# An antibody Fv against a Methylobacterium DUF6894 protein

The surface this Fv covers is a stretch of strands and loops with a helix alongside, where hydrophobic side chains lie among arginines and small polar residues. The target is a DUF6894 domain-containing protein from Methylobacterium, and the sequence may represent just one domain of it.

Target: MGARRYRFHCTDGRDAVFDLSGRLVQRERDLRGFAEQAARALMRGGDAHDAWVGWAVDVYDPLGRRRMTLPFADVPREGR

Starting Fv: VH: QVQLQQSGAELVRPGTSVKVSCKASGYTFTDYAMEWIKQRPGQGLEWIGVIYTDSGRANYNEKFRVKATLTADKSSSTAYMQLSSLTSDDSAVYFCARYDGDYWGQGTLVTVSA VL: DIVMTQAAPSVPVTPGESVSISCRSSKSLLISEFFNPFFWFLQRPGQSPQVLIYRVSKRYSGVPDRFSGSGSGTAFTLRISRVEAEDVGVYYCMQNMFLPFTFGSGTRLEIK

Predicted starting complex, target first:
């Protein structure tokens, strides 16, 4: 199976940051790494971790099916 | 060459519906989301929503959630926007735009007149 | 909704001069490699908008290097050096980070 385009939308249920471009991902096992990158991109915005309470990355496949949800709270701090 | 060709101008009566089409060519239609934008005469730009052309999911500006319905037909590489229950406030030029905003359709003028 | 404010509705310019167009967002926009939060567009008279700048400071292909974008947080600037007659039109900023995506009110560049 070749690379597939996944989308890494971030939300707390009220606000959202959408990944309109998506990412080509070769192996499904790599999804968590990309989801962690998306979460870190937002959390680097200088706000304390409590500003992101309730936020998660929802990962969608090309058919629009949710494959993964990664709460920001479960994202290792930089370097992990 | 990437092209987004929209359907022609519409003159319609209040209370009716209209469906604007946006046919894509020159690229893989399902690789890019399609956005829709409203511009009232002599005024600025208003984002209506986006459709993910691969899955058929859409996200809407809440202001337009009841007014607009976004769909896509992968077999014809065409995105559609249907506007319902038309009023004079819906009179505008409507653009489709490929995500990243690098290609816009030519616009479709919708005029709602009694 | 995030309000994008372009305080100047028009800016007169003499060809060859440089100008700056400002845009301020009501909420901080985060610059990242993962998301594309902020655009500048030009709409020439009678035409569809065209993208000039994405990700605050990156020029789209085919955009002359006399256009440059900068900013962070809530304050953003489009600079046009050596303005040419073809640069006439309305410049819009747009945030693409939080739904609903929103445009600034536009700044018209006029040759005086």
């Amino acid at each position: 199976m070749g690379a597939r385009r996944y989308r890494f939308h971030c939300t707390d249920g009220r606000d959202a940051v959408f990944d309109l471009s998506g990412r080509l991902v070769q192996r499904e096992r790599d999804l968590r790494g990309f989801a962690e990158q998306a979460a870190r991109a937002l959390m680097r915005g200088g706000d304390a971790h409590d500003a992101w309470v309730g936020w998660a990355v929802d990962v969608y496949d090309p058919l629009g099916r949710r494959r993964m949800t990664l709460p920001f709270a479960d994202v290792p701090r930089e370097g992990r | 060459q990437v092209q987004l060709q929209q359907s022609g101008a519409e003159l319609v009566r209040p209370g009716t519906s209209v469906k604007v089409s946006c046919k894509a060519s020159g690229y893989t239609f399902t690789d890019y989301a399609m956005e829709w934008i409203k511009q009232r005469p002599g005024q600025g730009l208003e984002w209506i929503g986006v459709i993910y052309t691969d899955s058929g999911r859409a996200n809407y500006n809440e202001k337009f959630r009841v007014k607009a319905t976004l769909t896509a037909d992968k077999s014809s590489s065409t995105a559609y926007m249907q506007l319902s229950s038309l009023t004079s406030d819906d009179s505008a030029v409507y653009f489709c735009a490929r995500y990243d905003g690098d290609y816009w359709g030519q616009g479709t003028l919708v005029t709602v007149s009694a | 909704d995030i309000v994008m404010t372009q305080a100047a509705p028009s800016v007169p310019v003499t060809p060859g001069e440089s100008v700056s167009i400002s845009c301020r967002s009501s909420k901080s926009l985060l610059i990242s490699e993962f998301f594309n939060p902020f655009f500048w567009f030009l709409q020439r008279p009678g035409q569809s908008p065209q993208v000039l700048i994405y990700r605050v400071s990156k020029r789209y292909s085919g955009v002359p290097d006399r256009f440059s974008g900068s900013g962070s947080g809530t304050a953003f600037t489009l600079r046009i050096s050596r303005v040419e007659a073809e640069d006439v039109g309305v410049y819009y900023c747009m945030q693409n980070m939080f739904l609903p995506f929103t445009f600034g009110s536009g700044t018209r560049l006029e040759i005086k």

Numbering runs sequentially along each chain, not by an antibody convention. All structures and binding outcomes here are computed, and none has been measured. Each variant is built from and compared with the template, the best design so far. The first template is the starting Fv, which has no reliably modelled pose on the target.

## The heavy-chain loops

Heavy-chain Y99T leaves predicted affinity about level. It replaces a large aromatic ring in CDR-H3 with a small polar side chain. Neither version settles into a dependable pose, so the tie says little about what this position needs. Tyrosine stays.

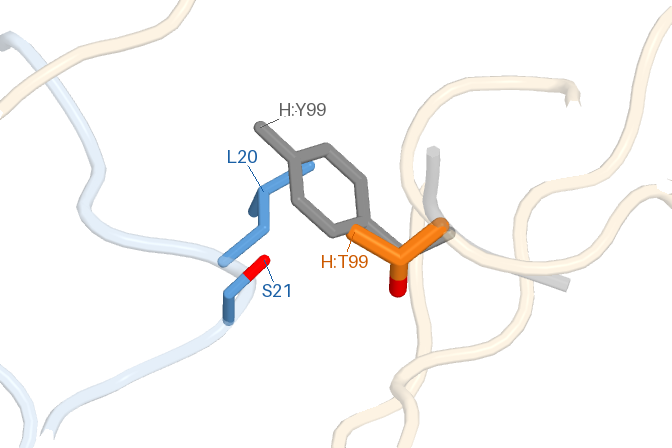
Heavy-chain Y99T near target L20 and S21, with the old side chain gray, the new one orange and target residues blue. These views use one predicted model apiece and draw its polar contacts as dashes; the discussion ignores those that don't recur across predictions.

Heavy-chain D54Q is predicted to bind worse. The mutation removes a negative charge from CDR-H2 and lengthens the side chain. With both complexes poorly defined, no particular contact accounts for the drop, and aspartate is kept.

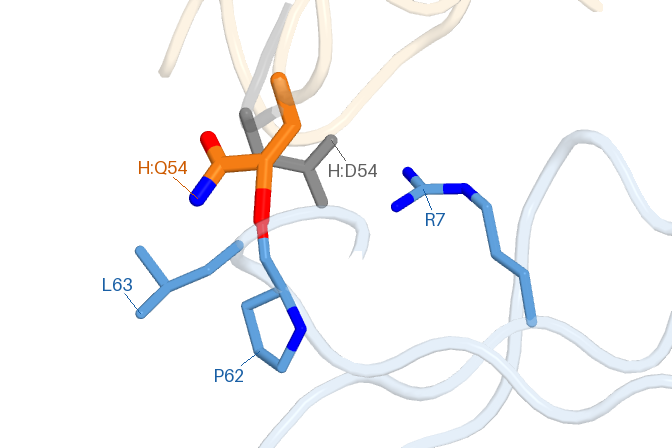
Heavy-chain D54Q near target R7, P62 and L63.

With heavy-chain D31T and Y52M together, predicted affinity rises. A credible pose now emerges, in which M52 in CDR-H2 packs against target R7, F18 and L20, while T31 in CDR-H1 only grazes target R5, R7 and S21. Flexible, nonpolar methionine plausibly suits the phenylalanine, the leucine and the aliphatic stem of the arginine, though this variant cannot divide the credit. Both mutations enter the template.

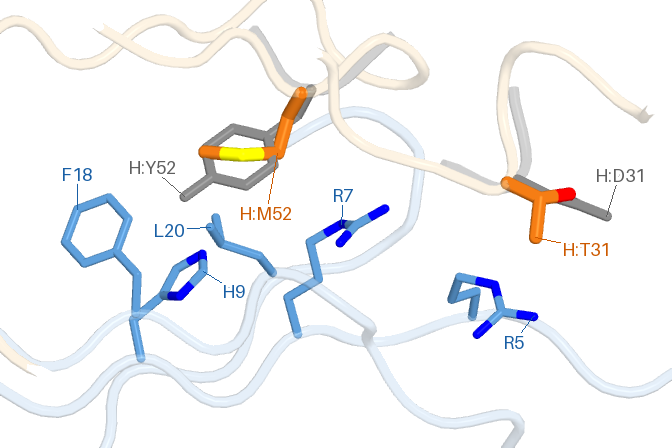
Heavy-chain D31T and Y52M with target R5, R7, H9, F18 and L20.

Heavy-chain M52Y, which restores tyrosine while keeping T31, scores below the template. The packing on target R7, F18 and L20 gives way to an uncertain pose. Methionine therefore contributes in its own right, perhaps by bending into a space that a rigid ring fits poorly. M52 stays.

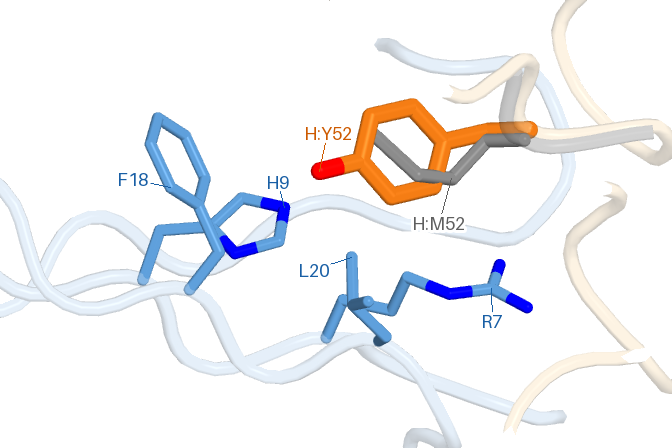
Heavy-chain M52Y with target R7, H9, F18 and L20.

## The light-chain loops, CDR-H2 and CDR-H3

Light-chain I31R makes little difference to predicted binding. Neither isoleucine nor arginine touches the target consistently from this CDR-L1 position, which probably explains why such a large change in chemistry is tolerated. The template keeps I31.

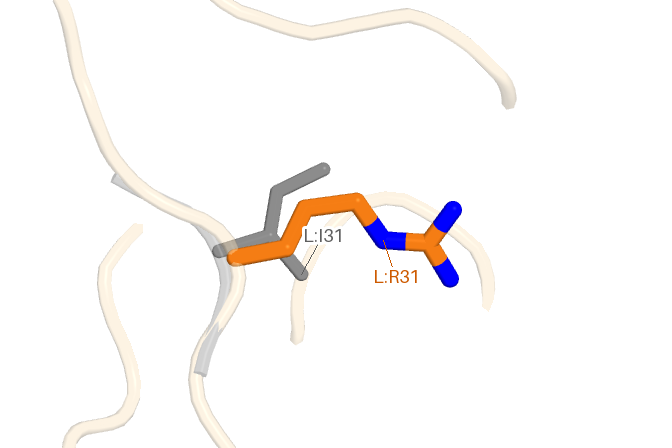
Light-chain I31R, with no target residue close enough to be drawn.

Heavy-chain Y99F combined with light-chain F98A is expected to be a far weaker binder. In the template, heavy-chain Y99 rests on target L20 and S21, and light-chain F98 in CDR-L3 covers target V17. The variant loses a hydroxyl at the first site and a whole ring at the second, and has no reliable pose. Uncovering the valine is a plausible cost, but either mutation could be responsible, and both are dropped.

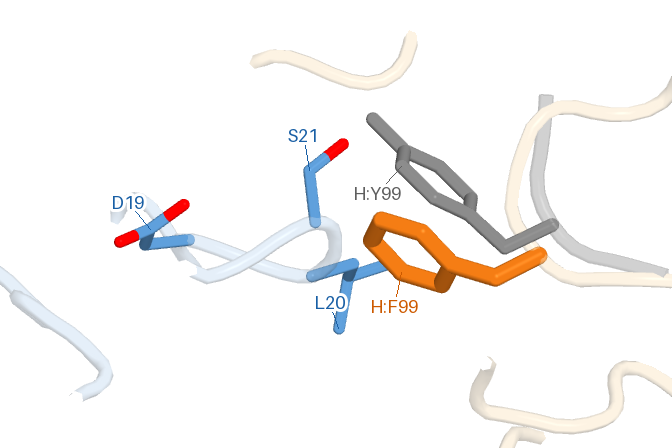
Heavy-chain Y99F overlaid on the template's pose, with target D19, L20 and S21.

Light-chain L99K scores about even with the template. Leucine in CDR-L3 packs on target F18, and lysine keeps that contact, presumably through its hydrocarbon stem. The K99 backbone also hydrogen-bonds to the backbone of target A16, and light-chain F101 gains contact with target F18. These additions bring no clear predicted benefit, so L99 is retained.

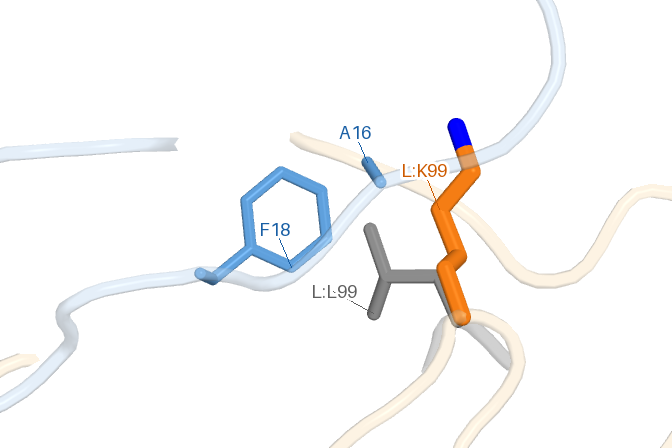
Light-chain L99K with target A16 and F18.

Predicted affinity falls sharply with heavy-chain D54V. In this template the aspartate forms a salt bridge with target R7. Valine offers the arginine neither a charge nor a side-chain hydrogen bond, and the pose becomes uncertain. Loss of that pairing is the likely cause, and D54 stays.

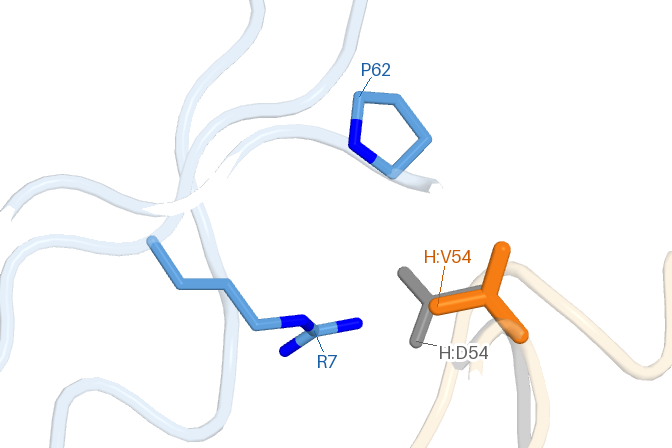
Heavy-chain D54V overlaid on the template's pose, with target R7 and P62.

Light-chain F101L is predicted to bind worse. The CDR-L3 phenylalanine lies against target L20, whereas the leucine variant has no well-defined placement. Leucine is also hydrophobic, so the size or flat shape of the ring seems to matter. F101 is kept.

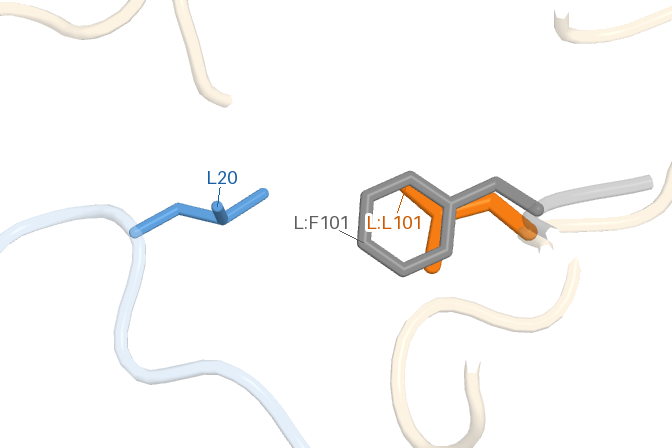
Light-chain F101L with target L20.

Light-chain L30Q paired with F101W scores far below the template. L30 in CDR-L1 had packed on the target helix at L42 and G45, and F101 on target L20, but the variant cannot be placed with confidence. Glutamine may be too polar for the helix surface, or tryptophan too bulky for its site. The two effects cannot be separated, and neither mutation is adopted.

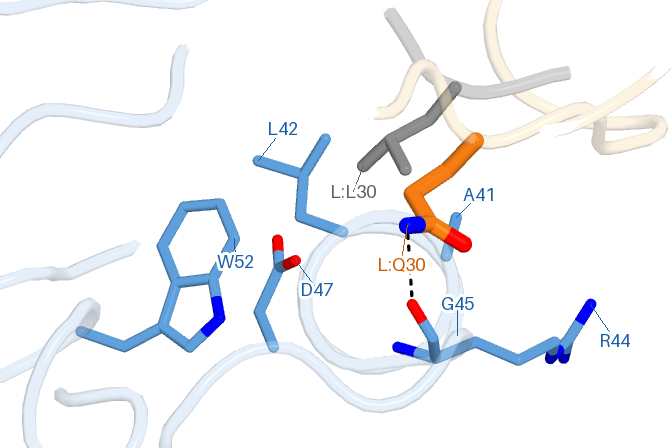
Light-chain L30Q with target A41, L42, G45 and W52.

Heavy-chain D54S lowers predicted affinity. Serine is polar but uncharged, so it cannot preserve the salt bridge with target R7, and the pose is again unreliable. Glutamine, valine and serine have each fared worse than aspartate, which suggests a need for the negative charge. The template is unchanged.

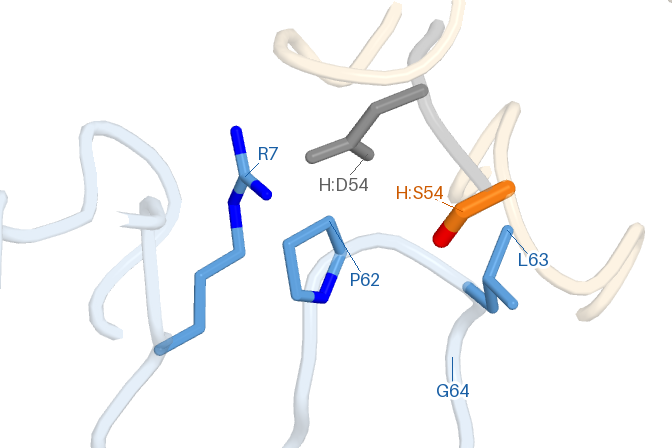
Heavy-chain D54S with target R7, P62, L63 and G64.

## CDR-L1 and CDR-L3

With light-chain P37E, predicted affinity rises markedly. Proline makes no consistent target contact from this CDR-L1 position, while glutamate hydrogen-bonds to target S21. Nearby, light-chain F35 trades target A41 for C10, light-chain L99 adds packing on target A16, and light-chain M97 forms a backbone-to-backbone hydrogen bond with target F18. The new polar contact may help seat both loops, and removing proline's constraint on the backbone could also contribute. E37 joins the template.

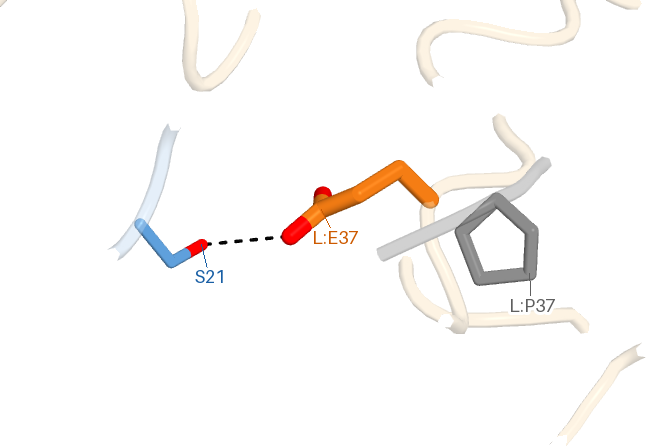
Light-chain P37E with target S21, the earlier binder overlaid on the variant's pose.

Light-chain F35L together with F98W is predicted to bind much worse. F35 spans target C10, V17, D19, A38 and L42, but leucine reaches only V17 and L42. Light-chain W98 keeps target V17 and extends to target W52 and W55. Elsewhere, light-chain K27 gains a salt bridge with target D15 and heavy-chain M52 packs on target R7, while the hydrogen bonds from light-chain E37 and M97 disappear. The new contacts apparently fail to offset those lost. Neither mutation can be blamed alone, and both phenylalanines stay.

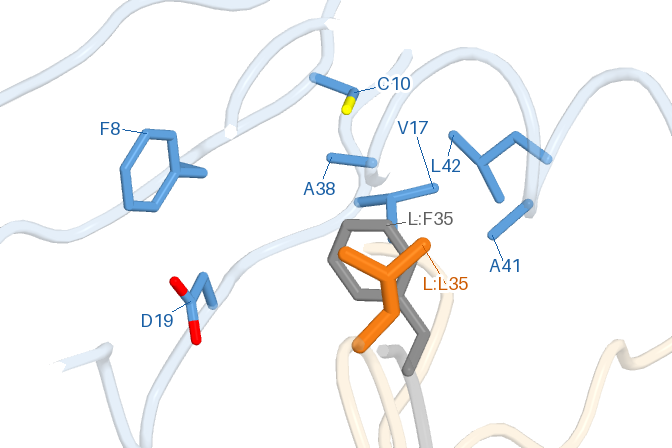
Light-chain F35L with target C10, V17, D19, A38 and L42.

Light-chain L99K, now made alongside E37, is expected to be a stronger binder. Both leucine and lysine pack on target A16 and F18 and share the backbone hydrogen bond to A16. The only new contact is distant, between heavy-chain D54 and target L63, so the contacts do not really explain the gain. A mutation that was neutral earlier can evidently help on another template, and K99 is carried forward.

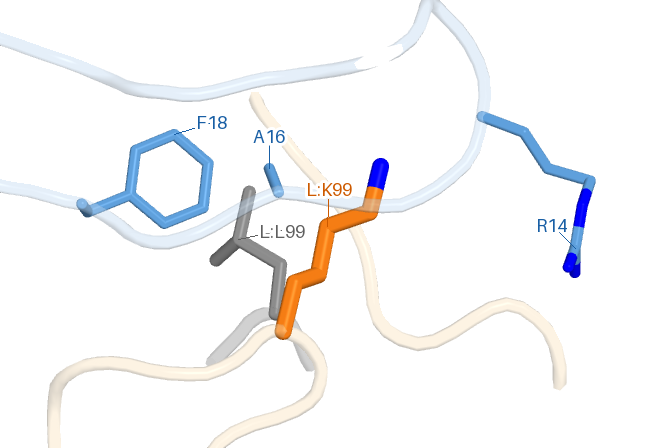
Light-chain L99K with target R14, A16 and F18.

Light-chain F98D brings a steep fall in predicted affinity. A short, charged side chain replaces the ring that covered target V17, and no trustworthy pose remains. A carboxylate is costly to bury against valine, so this lone mutation suggests that the site needs nonpolar cover. F98 is retained.

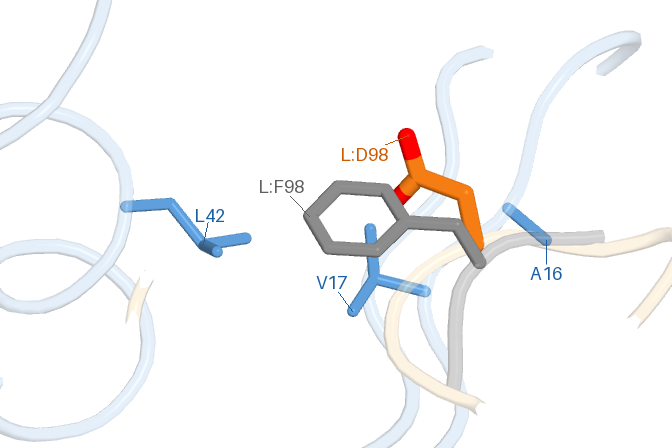
Light-chain F98D overlaid on the template's pose, with target A16, V17 and L42.

## Around target R7, L20 and S21

Heavy-chain D54G with light-chain E37S scores well below the template. D54 had paired with target R7 and packed on target L63, while E37 hydrogen-bonded to target S21. With both carboxylates gone, the pose is undefined. Either loss could account for the large drop, and both mutations are discarded.

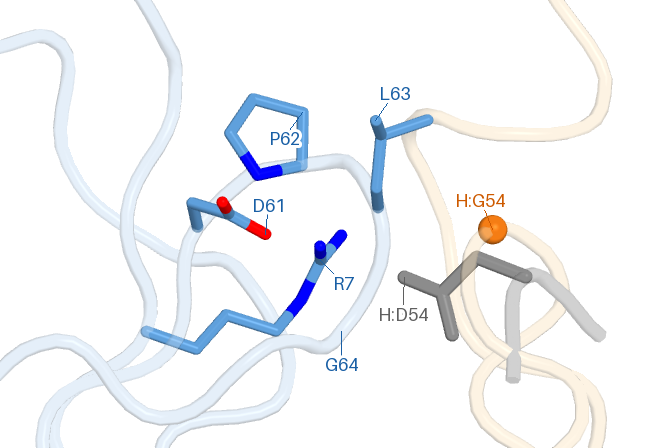
Heavy-chain D54G with target R7, D61, P62, L63 and G64.

Light-chain E37S alone is also expected to be a much weaker binder. The hydrogen bond to target S21 goes, and serine finds no lasting contact. The heavy chain shifts too: M52 exchanges target F18 for R7, D54 leaves target L63, V50 meets target L20, and R57 meets target G64. Light-chain L30 loses target W52. Since serine also lacks proline's constraint, glutamate's reach and carboxylate appear to be what count. E37 stays.

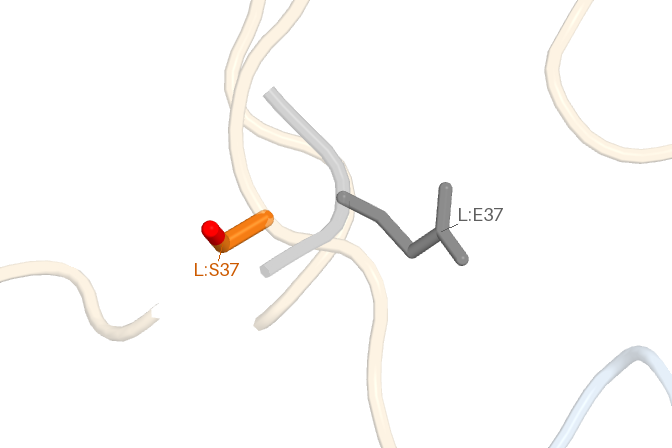
Light-chain E37S, the earlier binder overlaid on the variant's pose, with no target residue close enough to be drawn.

Heavy-chain M52I plus Y99K is predicted to bind far worse. Methionine packed on target F18 and L20, but the shorter, branched isoleucine only brushes L20. Tyrosine packed on target L20 and S21 and hydrogen-bonded to S21, whereas lysine makes only glancing contact with them. Thinner coverage around L20 probably explains the loss, though each mutation's share is unknown. Neither is kept.

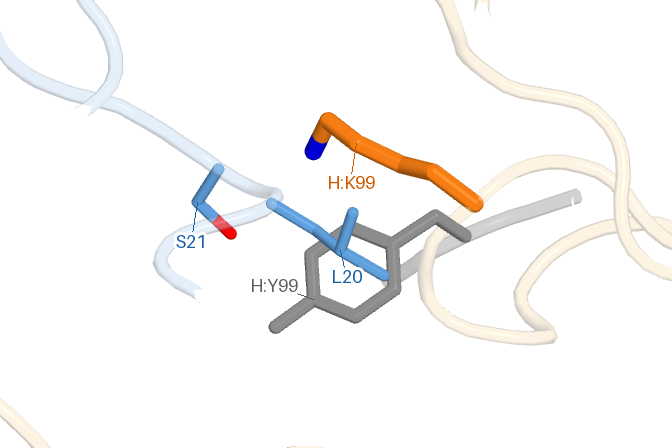
Heavy-chain Y99K with target L20 and S21.

## The whole interface

The best design overall carries heavy-chain D31T and Y52M with light-chain P37E and L99K. It is predicted to bind far better than the starting Fv, although its modelled interface is only moderately confident.

Final Fv: VH: QVQLQQSGAELVRPGTSVKVSCKASGYTFTTYAMEWIKQRPGQGLEWIGVIMTDSGRANYNEKFRVKATLTADKSSSTAYMQLSSLTSDDSAVYFCARYDGDYWGQGTLVTVSA VL: DIVMTQAAPSVPVTPGESVSISCRSSKSLLISEFFNEFFWFLQRPGQSPQVLIYRVSKRYSGVPDRFSGSGSGTAFTLRISRVEAEDVGVYYCMQNMFKPFTFGSGTRLEIK

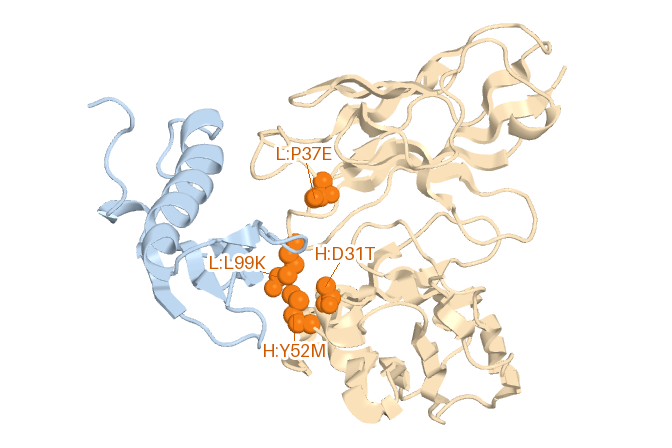
The whole final complex, with the target pale blue, the binder pale orange and side chains that differ from the start as orange spheres.

The predictions favor a binder that covers the target loop from A16 to S21 with nonpolar side chains. Around target F18 and L20, that means a flexible methionine at heavy-chain 52 and a phenylalanine at light-chain 101. Target V17 favors a ring at light-chain 98. Light-chain L30, F34 and F35 extend the cover onto the helix, and heavy-chain Y99 lies over target L20 and S21, but the evidence for these residues is less direct.

The favored polar partners are an aspartate at heavy-chain 54 for target R7 and a glutamate at light-chain 37 for target S21. Backbone hydrogen bonds join light-chain M97 and K99 to target F18 and A16, and lysine at light-chain 99 is preferred only on the template carrying E37. Light-chain 31 appears tolerant. The changes to avoid, by these predictions, are removing either carboxylate, placing an acidic side chain against target V17, shrinking light-chain F101 and putting tyrosine at heavy-chain 52.